# Side-chain changes in a minibinder designed against RimI

Target sequence: MSVMAGHLSGKGKAFGFPSPARPAERGAILRIAGWRLRPATRKDEGFLRTLYASLRAEELRPSGWSDQARADFCTSQFDLQHADWTRRYPLAQFLVIMDGERRIGRLYVDLSSSVVRLIDIGLLPDWQGKGIGSAVLRALQERAQAVGGQVGLSVLDDNLRALALYQRAGFVVSGQTGMHWQMVWQPAPLGA

Starting binder sequence: MKNIDELFEFRLEVIKEAGFSEEEYELHKEGIKEVIKELKKEDLSEEDIEKLKRMFVRELFYGGENPEEVKEKVERLFEFFEK

Co-folded model of the target and the binder:
């Protein structure tokens, strides 16, 4: 019995999103350059699953896996990721990146402390390479600077493209956990 | 791979720890069976195997997790991909 997208849409009874304890105090991220952002809702579950699968599709395309095996893998991995991140980051903002009325990506970020945590950014393939990632990093850095804080993230050690992007943006490696580099950015000293 | 049935059981442990409902668990178990069937193909390249290892690791932690706990899970995962 294969798992179909329509079959799974009813399984998300516990599917929900974290929210900041005090939204007004944390300030929502509403716009980055020309792209509007808004909190994800349950209506976005299908889009978020499609986005996840599209990002894994390039990684899985050469494997020779059947369409069903790829779909089952993506479903399981998405559900595990979602469960883990909602548990680990209960005050995070899970945002959808919009181009007009079109959903083009996600930005998951935790602004609940002076360390801004970039949990994940993902863009539909047609929207990659357009400077959105750099704009997101700059916006998070500005928010951290406004409160004298830092920006932190994790990146897989073989994701050389993301690593180069973060290093160009001024992030430095602060540690390693498993196969992930931990990276941090902090404002330059005033005398710099 | 060392033992693909052991990888299957390890994946089930990860799913049980995630706290899914019984119905959700059974759906994931069936999906994992399909992935395991594909992993048993003898023509997987070293590159494909490495990609699979990294995909499984990606979902074990998402930054900020306890390093010792994640390290042990990663080590167990890698054992399934070694001869």
């Amino acid at each position: 019995m294969s798992v179909m997208a329509g079959h799974l849409s009813g399984k998300g009874k516990a599917f929900g999103f974290p929210s900041p304890a005090r939204p007004a105090e944390r300030g929502a991220i509403l716009r980055i350059a020309g792209w509007r952002l808004r909190p994800a809702t349950r209506k976005d579950e299908g889009f978020l699953r499609t986005l996840y699968a599209s990002l894994r599709a390039e990684e899985l395309r050469p494997s020779g896996w059947s369409d069903q095996a790829r779909a089952d893998f993506c479903t399981s991995q998405f559900d595990l990721q979602h469960a883990d991140w909602t548990r680990r980051y209960p005050l995070a903002q899970f945002l959808v990146i919009m181009d007009g009325e079109r959903r083009i990506g996600r930005l998951y970020v935790d602004l609940s402390s002076s360390v801004v945590r970039l949990i994940d950014i993902g863009l539909l393939p047609d929207w990659q390479g357009k400077g959105i990632g750099s704009a997101v990093l700059r916006a998070l850095q500005e928010r951290a600077q406004a409160v004298g804080g830092q920006v932190g993230l994790s990146v897989l050690d073989d994701n050389l493209r993301a690593l180069a992007l973060y290093q160009r943006a001024g992030f430095v490696v602060s540690g390693q956990t498993g196969m992930h580099w931990q990276m941090v950015w902090q404002p330059a000293p005033l005398g710099a | 791979m060392k033992n693909i049935d052991e990888l299957f059981e390890f994946r089930l442990e990860v799913i049980k720890e995630a706290g899914f409902s019984e119905e959700e668990y059974e759906l994931h178990k069936e999906g994992i069976k399909e992935v395991i069937k594909e992993l048993k193909k003898e023509d997987l390249s070293e590159e494909d195997i490495e990609k699979l290892k990294r995909m499984f690791v990606r979902e074990l932690f998402y930054g900020g997790e306890n390093p010792e706990e994640v390290k042990e899970k990663v080590e167990r995962l890698f054992e399934f991909f070694e001869k």

The target was the ribosomal protein S18 acetylase RimI from *Insolitispirillum peregrinum*, and the binder was a helical protein of 83 residues. All structures were predicted, and the effect of each change on binding was computed rather than measured.

The starting binder lay along a target helix bearing Phe73, Asp79, Leu80 and Asp84. The site also took in the target's Tyr52, Arg56 and Glu59, a loop carrying Trp65, and a region of strands and loop around Leu156, Met179 and His180. It thus mixed hydrophobic patches with charges of both signs.

## Tyr62Ser

Tyr62, in the loop after the binder's third helix, lay against target Gln81, Asp84 and Trp85. With serine in its place, the modelled interface improved greatly, and the change was kept. Ser62 contacted target His180 and formed backbone hydrogen bonds with target Ser154 and Gln182. Removing the bulky ring probably let the loop's main chain reach these strand residues.

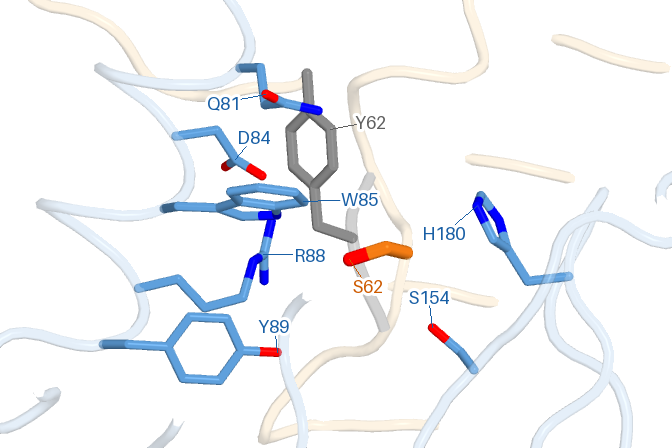
Tyr62Ser, with the old side chain in gray, the new one in orange and target residues, including Trp85, Ser154 and His180, in blue. The close-ups each come from a single predicted structure, whose polar contacts are dashed; the discussion ignores those that don't recur across predictions.

## Arg11Leu and Glu59Val

Arg11, in the binder's first helix, hydrogen-bonded to target Ser76 and Gln77, while binder Glu59, in the third, bonded to target Tyr52 and Gln81. The variant with leucine and valine scored far below the best design so far and was dropped. It could not be placed reliably on the target. Neither new side chain can form hydrogen bonds, a plausible cause, although the two effects could not be separated.

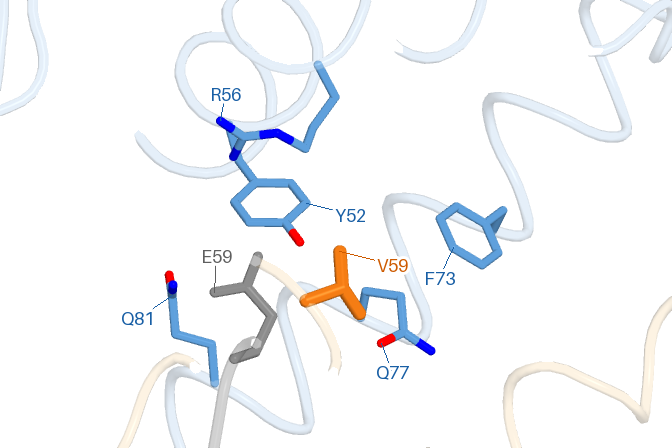
Glu59Val beside target Tyr52, Arg56, Phe73, Gln77 and Gln81.

## Gly31Lys and Gly64Pro

Gly31, in the binder's second helix, had no consistent partner on the target, and its loop residue Gly64 only grazed target Arg88. Changing both gave a better predicted binder, which was carried forward. Lys31 formed a salt bridge with target Asp79, and Pro64 rested against target Arg117 and Gln182. The gain may have come from the charge pair, from a stiffer and better-fitting loop, or from both.

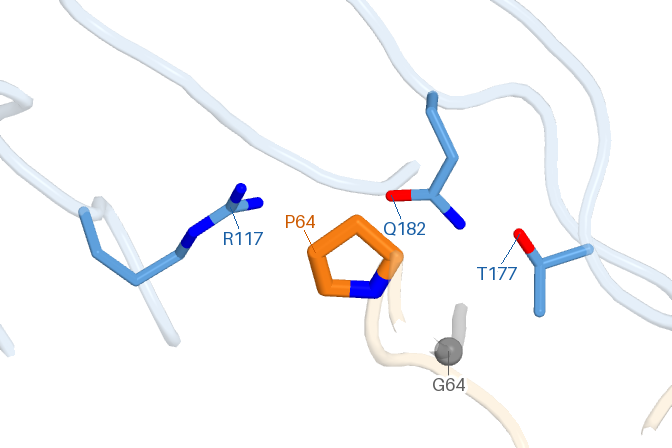
Gly64Pro near target Arg117, Thr177 and Gln182, with the old binder superimposed on the new pose.

## Leu44Ile

Leu44, in the loop between the binder's second and third helices, contacted target Trp65. The isoleucine variant scored about level with the best design so far and was not adopted. Ile44 met the same tryptophan, suggesting that either branched hydrocarbon could cover this part of the ring.

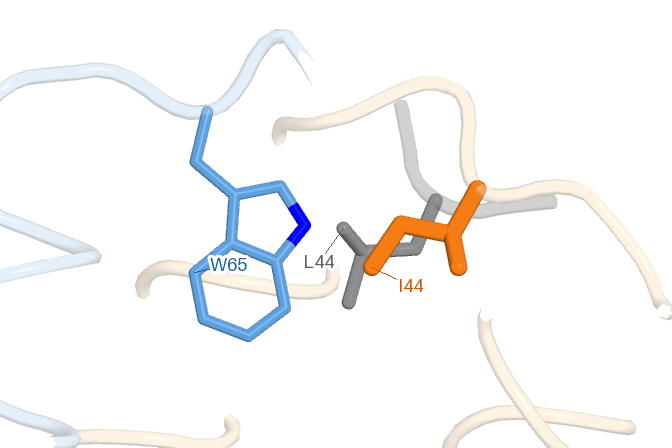
Leu44Ile next to target Trp65.

## Ile32Arg and Leu52Met

Ile32, in the binder's second helix, brushed target Ser76, and Leu52, in its third, sat against target Trp65 and Phe73. The double variant scored above the best design so far and replaced it. Arg32 made no lasting contact with the target, while Met52 kept both aromatic partners. Flexible methionine may have fitted the rings more closely, but the contacts did not establish which change helped.

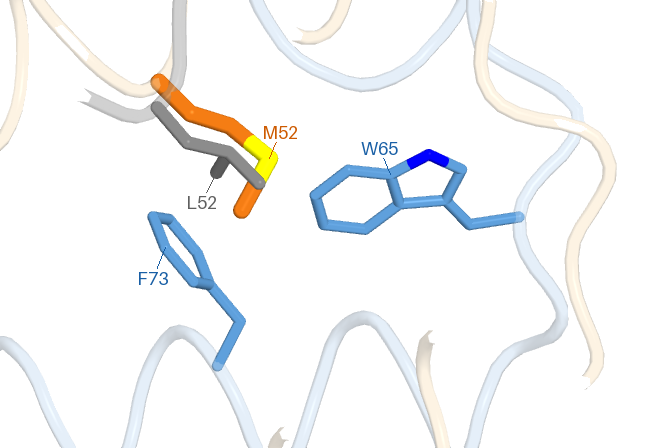
Leu52Met with target Trp65 and Phe73.

## His28Leu

His28, in the binder's second helix, lay over target Asp79 and Leu80. Leucine improved the modelled interface and was retained. It kept both contacts and also reached target Ala83, while binder Asp48 gained a hydrogen bond to target Trp65. A nonpolar side chain probably matched the target's Leu80 and Ala83 better than the polar imidazole had.

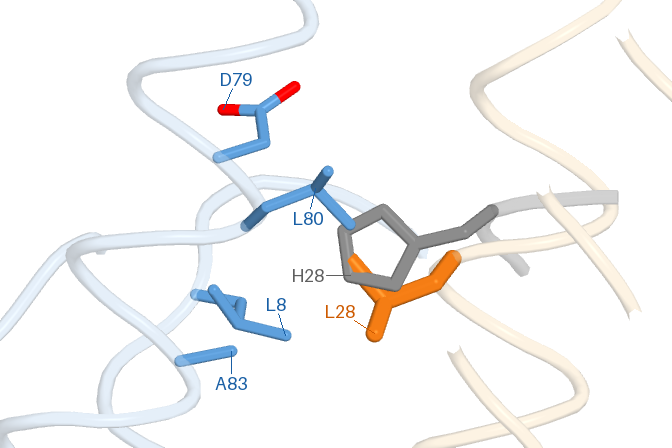
His28Leu among target Leu8, Asp79, Leu80 and Ala83.

## Phe61Leu

Phe61, just beyond the binder's third helix, made only marginal contact with target Thr177 and His180. The leucine variant was a much poorer predicted binder and was discarded. Leu61 also stayed at the margin, but binder Leu28 lost its contacts with target Asp79 and Ala83. The local contacts did not explain so large an effect; the ring may have supported the binder's own structure.

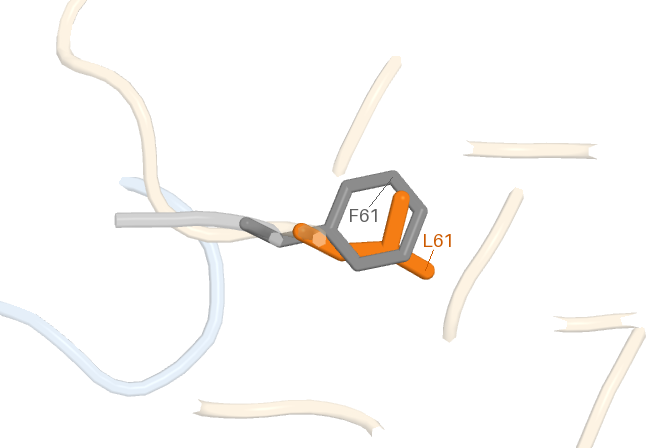
Phe61Leu, with no target residue near enough to be drawn.

## Phe81Tyr

Phe81, in the binder's fourth helix, did not consistently meet the target. Tyrosine left predicted binding essentially unchanged and was not kept. Tyr81 likewise found no partner, and binder Asp48 lost its hydrogen bond to target Trp65. An extra hydroxyl outside the interface apparently mattered little.

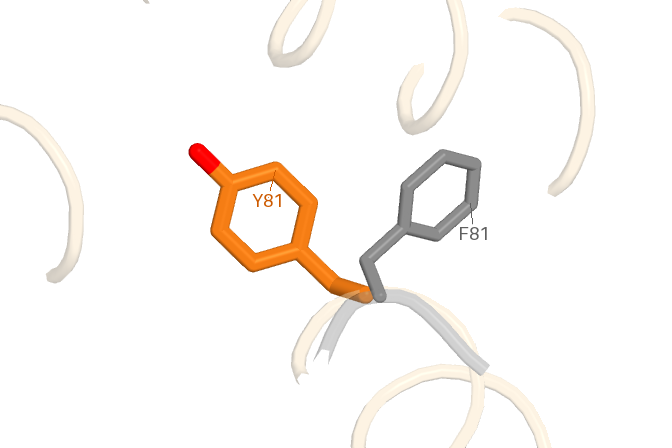
Phe81Tyr, with no target residue within drawing distance.

## Asp48Val and Glu59Tyr

In the binder's third helix, Asp48 hydrogen-bonded to target Ser63 and Trp65, while Glu59 bonded to target Tyr52 and Gln81 and formed a salt bridge with target Arg56. With both replaced, the modelled interface deteriorated sharply, and the variant was rejected. Val48 still touched target Ser63 and Trp65, and Tyr59 touched target Tyr52, but the hydrogen bonds and salt bridge were gone. Surface contact seemingly could not replace polar pairing at one or both positions.

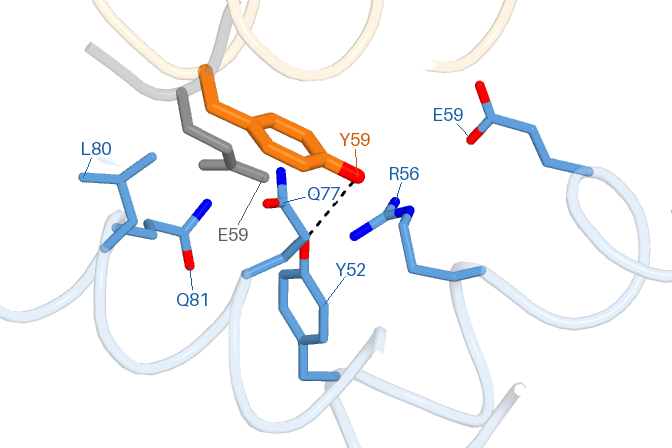
Binder Glu59Tyr with target residues including Tyr52, Arg56 and Gln81.

## Phe20Tyr and Asp48Tyr

Phe20, in the binder's first loop, rested on target Ala83, Asp84 and Arg87, and binder Asp48 bonded to target Ser63 and Trp65. Tyrosine at both positions gave a far poorer predicted binder, which was set aside. No dependable bound arrangement emerged. Crowding by the larger side chains or loss of the aspartate's hydrogen bonds could have been responsible.

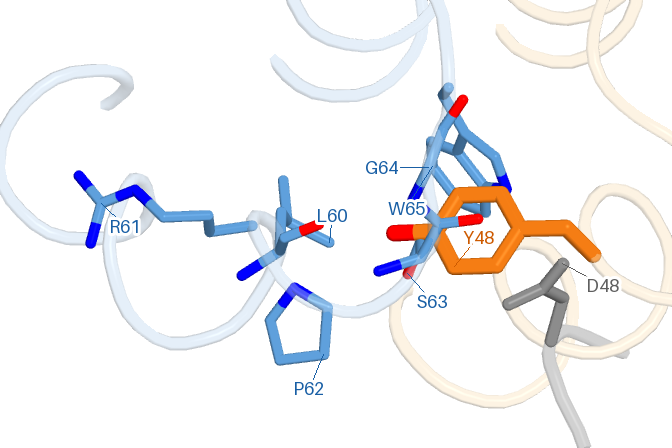
Asp48Tyr near target Leu60 through Trp65, with the variant superimposed on the earlier design's pose.

## Met55Lys and Leu77Ile

Met55, in the binder's third helix, was nestled against target Glu59, Leu60 and Phe73, whereas Leu77, in its fourth, had no regular target partner. This variant fell far below the best design so far and was not pursued. Its position on the target was uncertain. A charge beside target Leu60 and Phe73 would probably be costly, although Leu77Ile might also have disturbed the binder's fold.

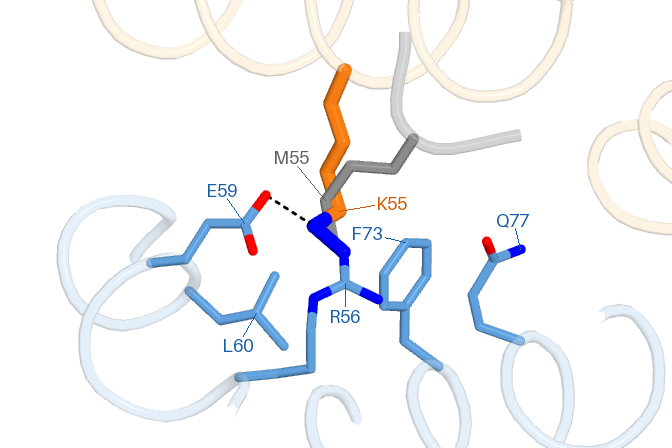
Met55Lys with target Arg56, Glu59, Leu60, Phe73 and Gln77.

## Leu60Tyr

Binder Leu60, at the end of the third helix, contacted target Leu80 and Asp84. The modelled interface deteriorated greatly with tyrosine, so leucine stayed. Tyr60 still met target Asp84 and made a backbone hydrogen bond to target Arg88, but no longer lay against Leu80. Binder Leu28 and Asp48 also lost interactions, suggesting that the larger ring shifted the fit more widely.

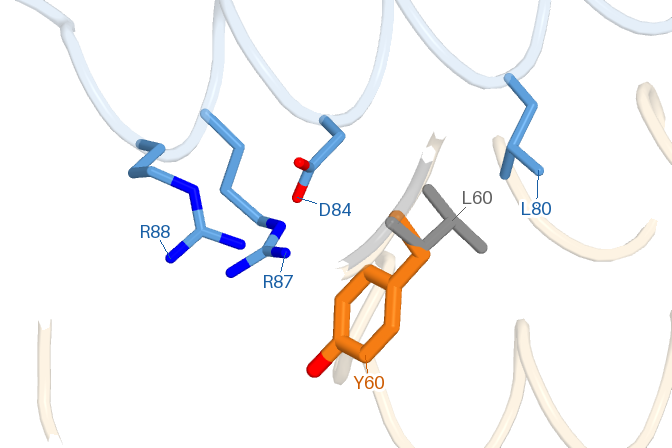
Leu60Tyr beside target Leu80, Asp84, Arg87 and Arg88.

## Glu59Phe and Gly63Gln

Binder Glu59 had polar links to target Tyr52, Arg56 and Gln81, and the binder's loop residue Gly63 skimmed several target residues, including Arg88 and Arg117. The resulting variant was a much poorer predicted binder and was dropped. Phe59 lay against target Gln77, Leu80 and Gln81 without the polar links, while Gln63 hydrogen-bonded to target Tyr89 and Arg117. These new contacts apparently did not offset losing the carboxylate, the glycine's flexibility, or both.

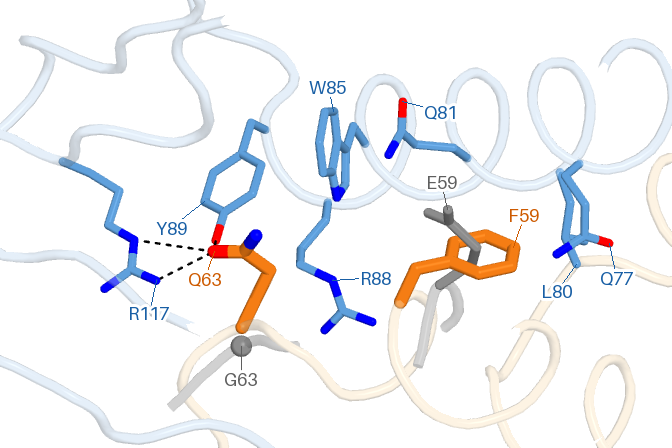
Glu59Phe and Gly63Gln with target residues including Gln77, Leu80, Gln81, Tyr89 and Arg117.

## Leu28Val

Binder Leu28 spanned target Asp79, Leu80 and Ala83. With valine there, the variant scored far below the best design so far, and leucine was retained. Val28 only just reached target Leu80, and binder Ala18 lost its backbone hydrogen bond to target Arg87. Valine was probably too short for this patch, which both histidine and leucine had reached, and it is also less suited to a helix than leucine.

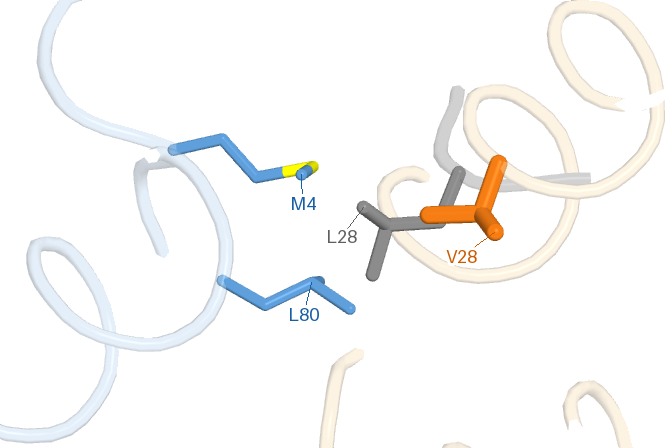
Leu28Val near target Met4 and Leu80, with the old binder superimposed on the new pose.

## Lys31His and Arg58Trp

Binder Lys31 formed a salt bridge with target Asp79. Arg58, in the binder's third helix, formed another with target Glu59 and touched target Leu156 and Met179. Replacing both made little difference to predicted binding, and neither change was kept. His31 hydrogen-bonded to target Asp79, and Trp58 stayed against target Leu156. The old side chains had also sat near target Arg49 and Arg56, respectively, so reduced repulsion may have balanced the lost salt bridges.

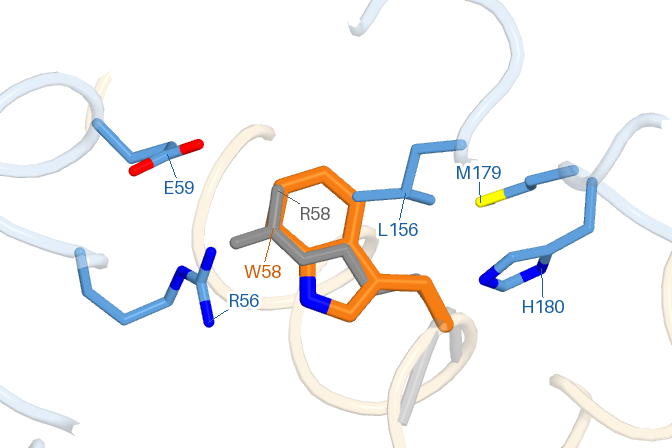
Arg58Trp among target Arg56, Glu59, Leu156, Met179 and His180.

## Phe56Leu and Val57Asp

In the binder's third helix, Phe56 pressed against target Phe73 and Gln77, and Val57 against target Met179. The modelled interface deteriorated severely when both were changed, and the variant was discarded. The binder sat differently on the target, with Leu56 lacking a stable partner and Asp57 scarcely reaching Met179. Losing the aromatic ring and placing a charge beside methionine were both plausible causes.

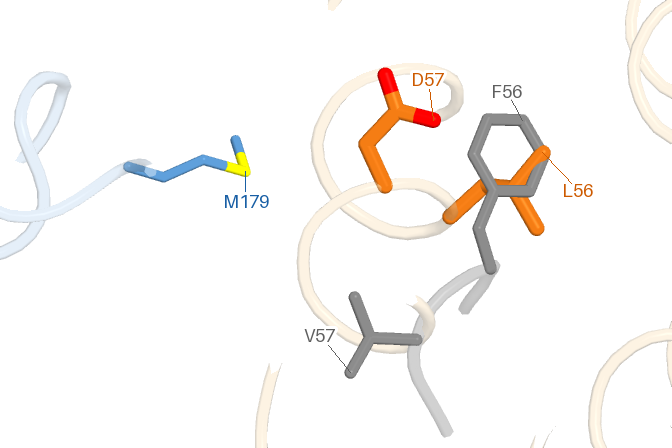
Phe56Leu and Val57Asp near target Met179, with the old binder superimposed on the new pose.

## Ser62Ile

Binder Ser62 touched target His180 and bonded through its backbone to target Ser154 and Gln182. Isoleucine gave a poorer predicted binder and was not adopted. Ile62 preserved those interactions and lay against target Trp85, but binder Pro64 lost a backbone hydrogen bond to target Thr177. Together with the earlier tyrosine comparison, this suggested that the loop fitted best with a small, polar residue here.

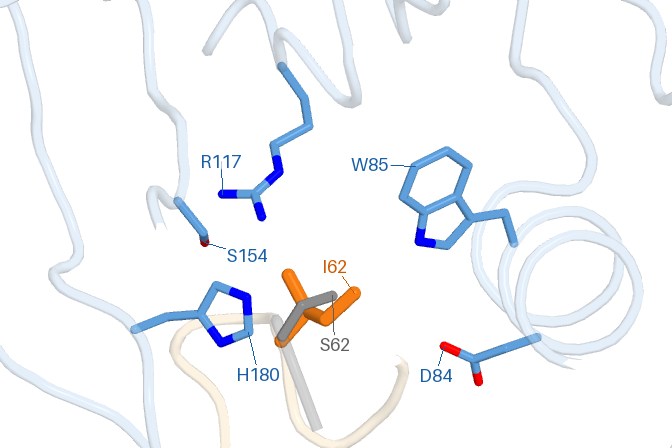
Ser62Ile with target Asp84, Trp85, Arg117, Ser154 and His180.

## Leu27Arg and Leu44Ile

Leu27, in the binder's second helix, contacted Leu8 and Lys11 near the target's amino terminus, and binder Leu44 touched target Trp65. The variant scored above the best design so far, and both changes were kept. Arg27 only brushed target Gly12 and Ala83, while Ile44 remained against Trp65. Leu44Ile alone had been neutral in an earlier design, which pointed tentatively to Leu27Arg, but the contacts offered no clear explanation.

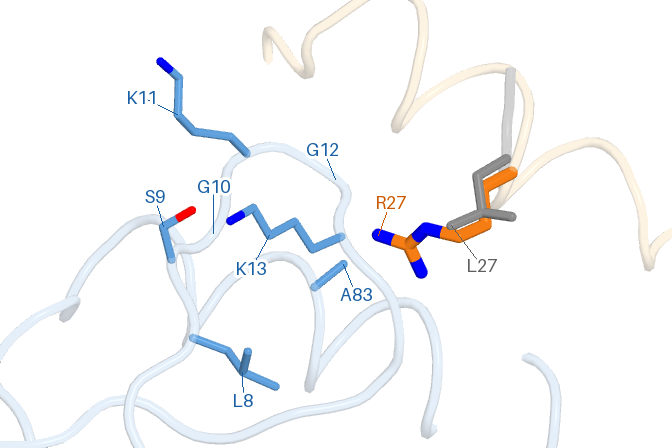
Leu27Arg near target Leu8 through Lys13 and Ala83.

## The final design and what the predictions favor

This last variant was the best overall. It carried Leu27Arg, His28Leu, Gly31Lys, Ile32Arg, Leu44Ile, Leu52Met, Tyr62Ser and Gly64Pro. It was a far better predicted binder than the starting design, and its interface was modelled with confidence.

Final binder sequence: MKNIDELFEFRLEVIKEAGFSEEEYERLKEKRKEVIKELKKEDISEEDIEKMKRMFVRELFSGPENPEEVKEKVERLFEFFEK

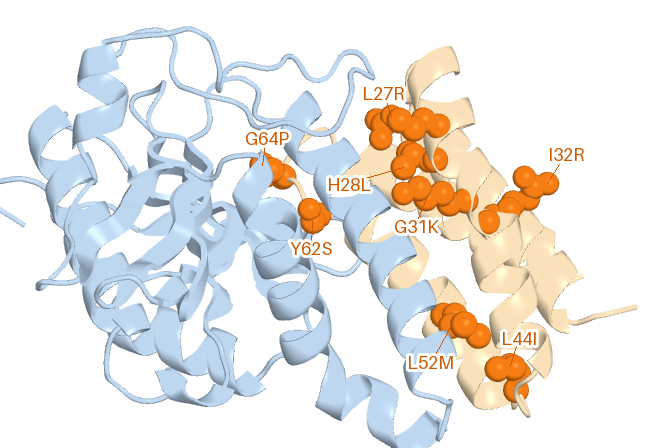
The whole final complex, with the target in pale blue, the binder in pale orange and the side chains that differ from the start as orange spheres.

The predictions favor hydrophobic side chains long enough to cover the target's nonpolar patches. Binder Leu28, Leu60 and Phe20 covered the stretch around target Leu80 and Ala83. Binder Met52, Met55 and Phe56, with leucine or isoleucine at position 44, covered the region of target Trp65 and Phe73, while binder Val57 met target Met179.

They also favor matched polar groups beside these patches. Glutamate at binder position 59 engaged target Tyr52, Arg56 and Gln81, and every variant replacing it scored far lower, though each carried a second change. The same pattern and caveat applied to binder Asp48. A small residue at binder position 62 appeared to let the loop bond to the target's strands, and Lys31, facing target Asp79, was favorable in combination with Pro64.

On these predictions, the changes to avoid in the binder are added bulk at positions 60 and 62, a shorter side chain at 28, and loss of the ring at 61, despite its slight contact with the target. Charges at positions 55 and 57 also look unfavorable, although that evidence came only from paired changes.